# Fitting a helical minibinder to a DUF4325 domain

A phenylalanine projects from one helix of a DUF4325 domain-containing protein from Bradyrhizobium, the target in this study. Around it lie a second aromatic ring, a leucine and a rim of polar and charged side chains. The starting minibinder, 63 residues long, laid two helices against this surface. All structures and binding outcomes were computed from modelled interfaces, and none was measured.

Target sequence: MRYPYINMRELTGIDVLSSASDGRAGFKAMLEKIQTDPASPTPLVIDFAGITVATASYLREAIFNLKTFLRGSNSKFYPVVANANAVVLDELAVIADARKENLLAADVSPAGAVENQHIIGQLDPKQASTFERVTGLGRTTAGDLNRMFGEADGVTAPTVWNNRLASLAAAGLILEFTQGRAKFYQPLFTEAS

Starting binder: MDDDDDDDDDDELFEEITELMGRARKKNAGNPEAKQYLFKAFFAYLDGEISAEDILEILAEYL

Each round made replacements in the working design, the best binder found up to that point, and was judged against it.

## Round 1: F14Y and F43N

The binder with F14Y and F43N was predicted to be far weaker than the working design. Its Phe14 had rested against target Arg24, Phe27 and Asn65, and its Phe43 against Lys28, Leu31, Glu32 and Gln35. The variant could not be placed reliably, so its contacts were unknown. Both replacements made a nonpolar side chain more polar, and either could have been responsible.

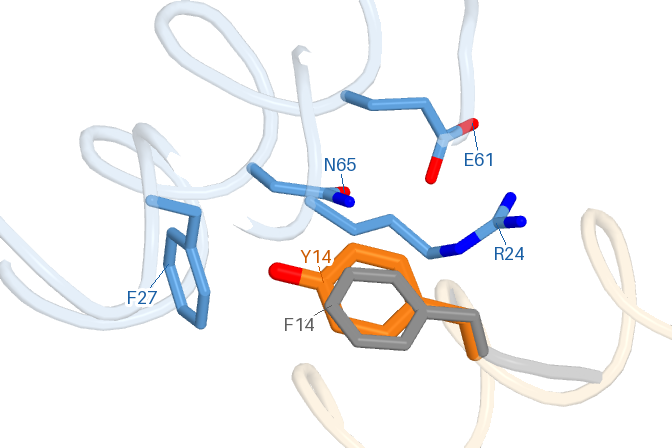
F14Y near target Arg24, Phe27, Glu61 and Asn65, with the variant laid onto the earlier pose, the old side chain gray, the new one orange and target residues blue. These views use one predicted model apiece and draw its polar contacts as dashes; some don't hold up in repeat predictions, and the text doesn't count them.

## Round 2: K26R and F43N

The K26R and F43N variant was expected to bind far less tightly. Binder Lys26 had touched target Ser73, but again no trustworthy arrangement emerged. Since arginine preserved the charge and both pairs so far shared F43N, suspicion fell on exchanging a broad ring for a small amide.

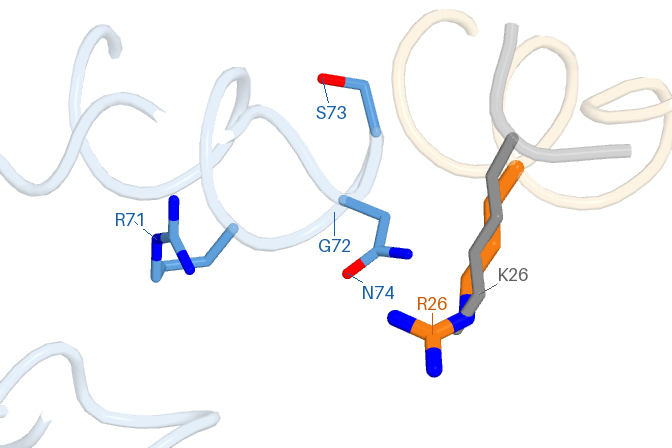
K26R near target Arg71, Gly72, Ser73 and Asn74.

## Round 3: D47A

For D47A, the computed verdict was destabilizing for binding. Asp47, on the binder's second helix, had formed a salt bridge with target Lys28, which alanine only grazed. Binder Arg25 also lost contact with target Phe69. The missing charge pair was the likeliest cause, and the starting design was retained.

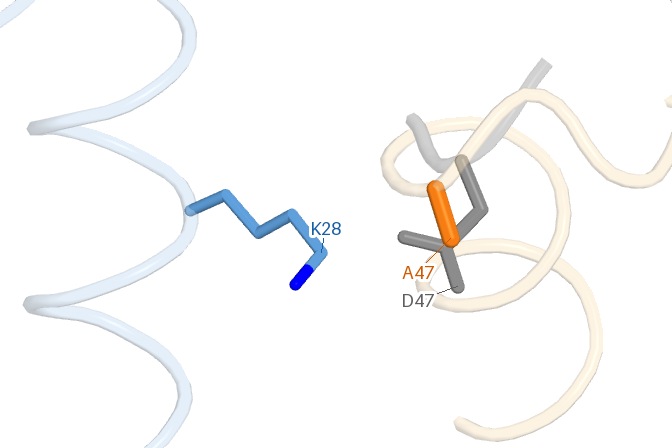
D47A beside target Lys28.

## Round 4: T18V

With T18V, the binder was predicted to be far stronger. Thr18, on its first helix, had lain against target Phe27, Asn65 and Phe69; valine kept these neighbours and added Thr68. Valine has nearly the shape of threonine, with a methyl in place of the hydroxyl, and probably suited the aromatic surroundings better. Elsewhere, binder Glu15 lost its salt bridge to target Arg60 but also moved clear of the like-charged Glu61. This variant became the working design.

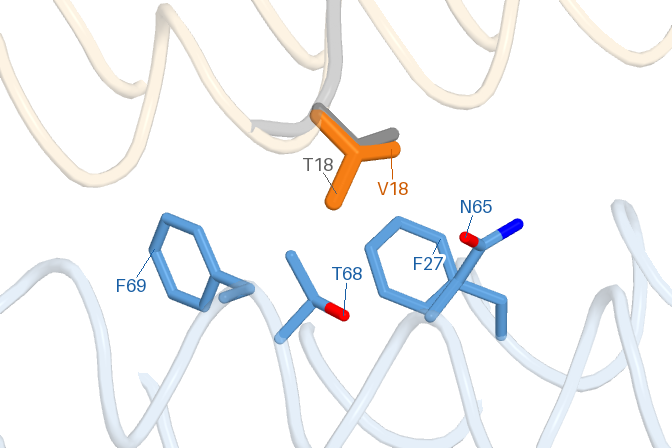
T18V among target Phe27, Asn65, Thr68 and Phe69.

## Round 5: D9E

In the models, the D9E variant bound about as tightly as the working design. Neither side chain at this position in the binder's acidic N-terminal stretch made lasting contact with the target. The replacement was not kept.

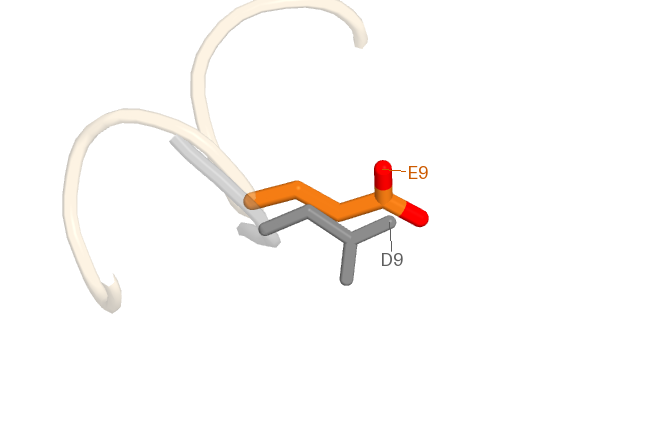
D9E, with no target residue close enough to draw.

## Round 6: D11I and F43L

Together, D11I and F43L were computed to be neutral for binding. Binder Asp11 had formed salt bridges with target Arg24 and Arg60 while lying near the negative Glu61. Isoleucine simply leaned on Arg60, and binder Asp10 took over the pairing with Arg24. Leu43 retained only Glu32 of the ring's former neighbours, while binder Phe39 reached target Leu31 and binder Phe42 reached Phe69. Gains and losses may have cancelled, and the pair was set aside.

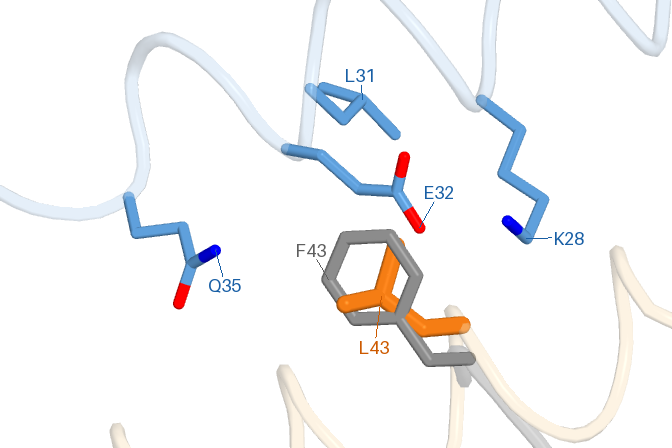
F43L near target Lys28, Leu31, Glu32 and Gln35.

## Round 7: F14I

The binder carrying F14I was a weaker candidate by prediction. Isoleucine still met target Arg24 but lost Phe27 and Asn65. New contacts from binder Arg25 and Phe39 did not compensate. The shorter, branched side chain apparently could not span the surface that the ring had covered, so Phe14 stayed.

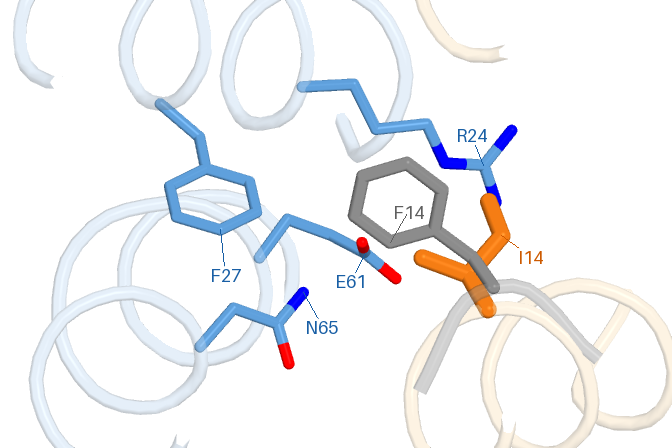
F14I near target Arg24, Phe27, Glu61 and Asn65.

## Round 8: D11I and G22A

The D11I and G22A variant was expected to bind more tightly. Ile11 again lay on target Arg60, removing a negative charge near Glu61 and leaving Arg24 to binder Asp10. Binder Gly22 had only brushed target Phe69, Gly72 and Ser73, whereas alanine settled against them. Binder Arg25 gained contact with Ser73 and a hydrogen bond to the Gln35 backbone, although binder Leu46 left Phe27.

Alanine plausibly filled a small gap, and it also favors a helix more than glycine does. Neither replacement was tested alone, however, so the credit belonged to the pair. Both entered the working design.

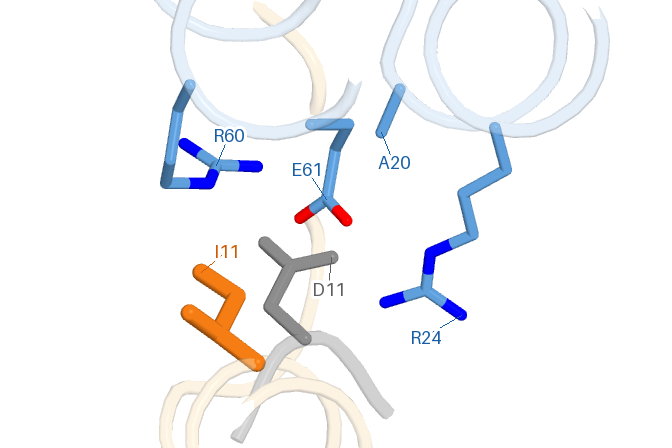
D11I near target Ala20, Arg24, Arg60 and Glu61.

## Round 9: K26R

On its own, K26R was neutral for predicted binding and was not adopted. Arginine touched target Ser73 and Asn74 just as lysine had. Although the working design had since changed, this tolerance strengthened the case against F43N in round 2.

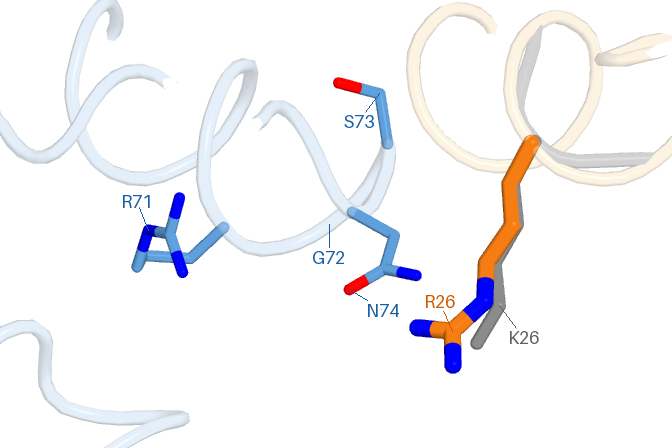
K26R beside target Arg71, Gly72, Ser73 and Asn74.

## Round 10: D10W and F43K

With D10W and F43K, the binder was predicted to be much weaker. Trp10 gave up the salt bridge to target Arg24 and scarcely reached it. Lys43 touched only Glu32, and binder Phe39 lost target Phe69, though binder Leu46 regained Phe27. Leucine at position 43 had been similarly limited in reach without such a penalty, so the cause may have been lysine's charge near target Lys28 and Leu31, the lost salt bridge, or both.

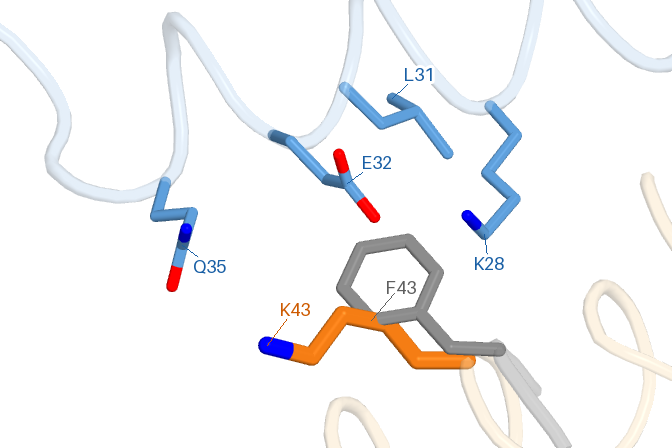
F43K near target Lys28, Leu31, Glu32 and Gln35.

## Round 11: D10E and K26R

The D10E and K26R variant was expected to hold the target about as well as the working design. Binder Glu10 made a backbone hydrogen bond with target Arg24 in place of the salt bridge, while Arg26 kept Ser73 and Asn74. That particular salt bridge thus seemed replaceable. Neither change was retained.

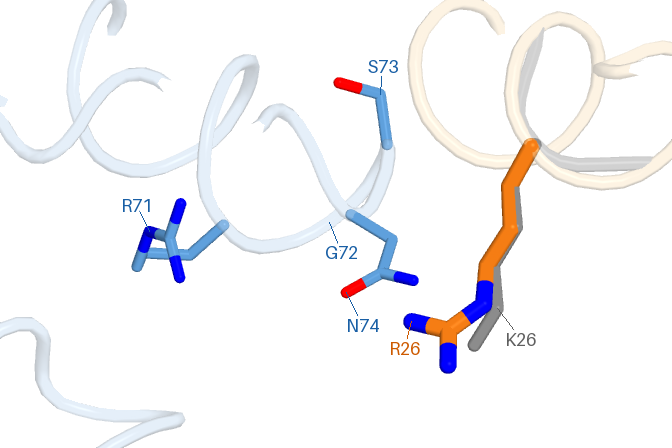
K26R alongside target Arg71, Gly72, Ser73 and Asn74.

## Round 12: F39M and L46M

The computed verdict on F39M with L46M was neutral. On the binder's second helix, Met39 kept target Phe69 but lost Leu31 and Gln35, while Met46 added Phe27 to the existing Lys28 contact. Binder Arg25 let go of Gln35 and Ser73, and binder Glu15 approached target Glu61. The flexible methionines seemed to redistribute contact without net benefit, and the working design stood.

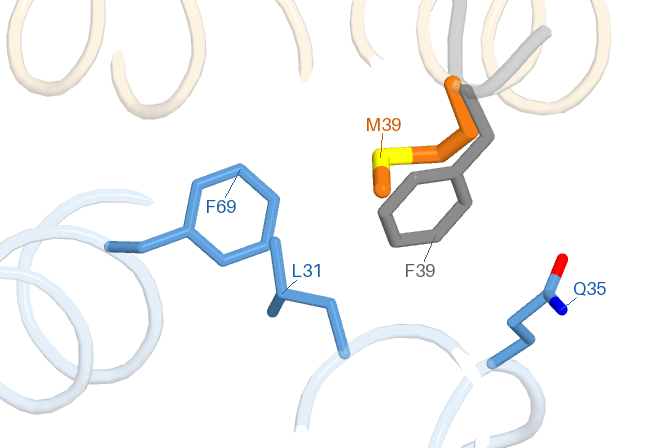
F39M near target Leu31, Gln35 and Phe69.

## Round 13: R23Q

The binder with R23Q was comparable in predicted strength. Both side chains only skimmed target Gly72, so the charge at this peripheral position appeared unimportant. Arg23 remained.

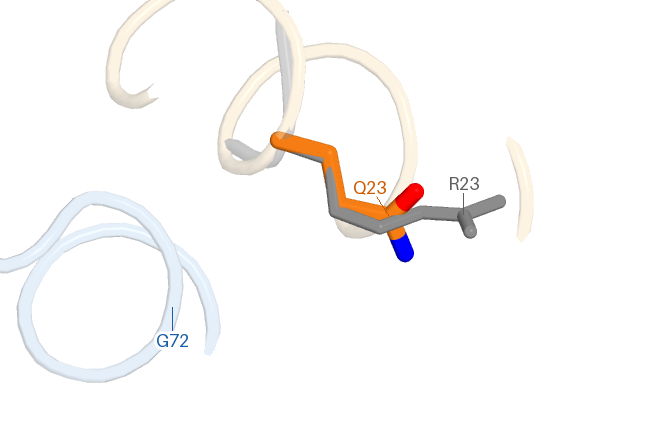
R23Q near target Gly72.

## Round 14: R25K

The R25K variant was modelled as binding about equally well. Lysine preserved the contacts with target Phe69 and Ser73, and traded the hydrogen bond to the Gln35 backbone for a salt bridge with target Asp37. The exchange was apparently even, and it was not carried forward.

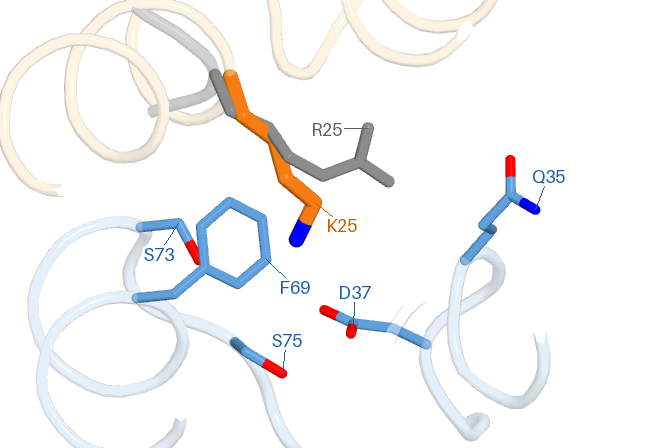
R25K among target Gln35, Asp37, Phe69, Ser73 and Ser75.

## Round 15: F39I

F39I was computed to be neutral for binding. Binder Phe39 had met target Leu31, Gln35 and Phe69, whereas isoleucine merely grazed Gln35. The contacts did not explain why this loss cost so little. The working design was unchanged.

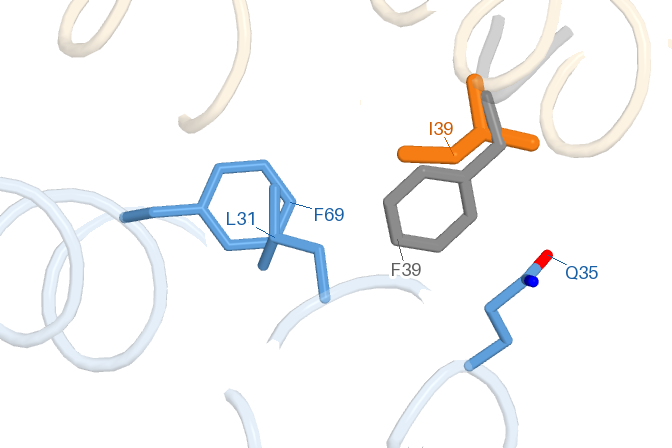
F39I near target Leu31, Gln35 and Phe69.

## The resulting design

The best design came from round 8 and carried D11I, T18V and G22A. It was predicted to bind far better than the starting binder, with a confidently modelled interface.

Final binder: MDDDDDDDDDIELFEEIVELMARARKKNAGNPEAKQYLFKAFFAYLDGEISAEDILEILAEYL

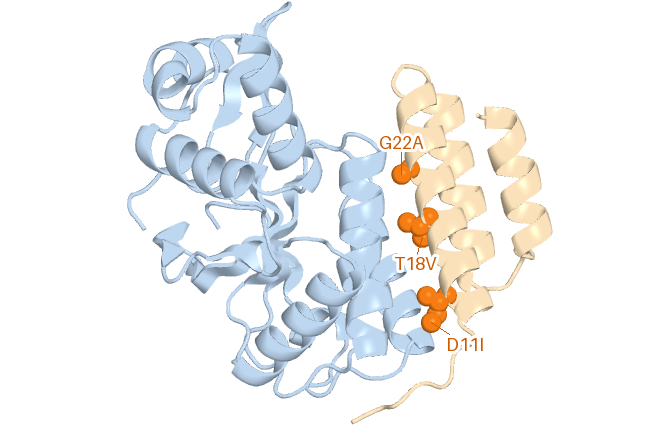
The final complex, with the target pale blue, the binder pale orange and the side chains that differ from the start as orange spheres.

## What the target asks of a binder

The predictions favored nonpolar cover for target Phe27, Leu31 and Phe69. On the binder's first helix, this meant phenylalanine at position 14 and valine at 18, with Met21 alongside Phe69. Alanine at 22 and isoleucine at 11 were favored as a pair. On the second helix, Phe42 and Phe43 covered Leu31, and position 43 appeared to need a sizeable hydrophobic side chain.

At the rim, the models favored an acid at binder position 47, opposite target Lys28, while binder Asp10 and Glu15 paired with target Arg24 and Arg99. Binder positions 9, 23, 25, 26 and 39 tolerated the replacements tried. The predictions argued against a hydroxyl at 18, exchanging the ring at 14 for isoleucine, removing the charge at 47 and, less certainly, placing a polar or charged side chain at 43.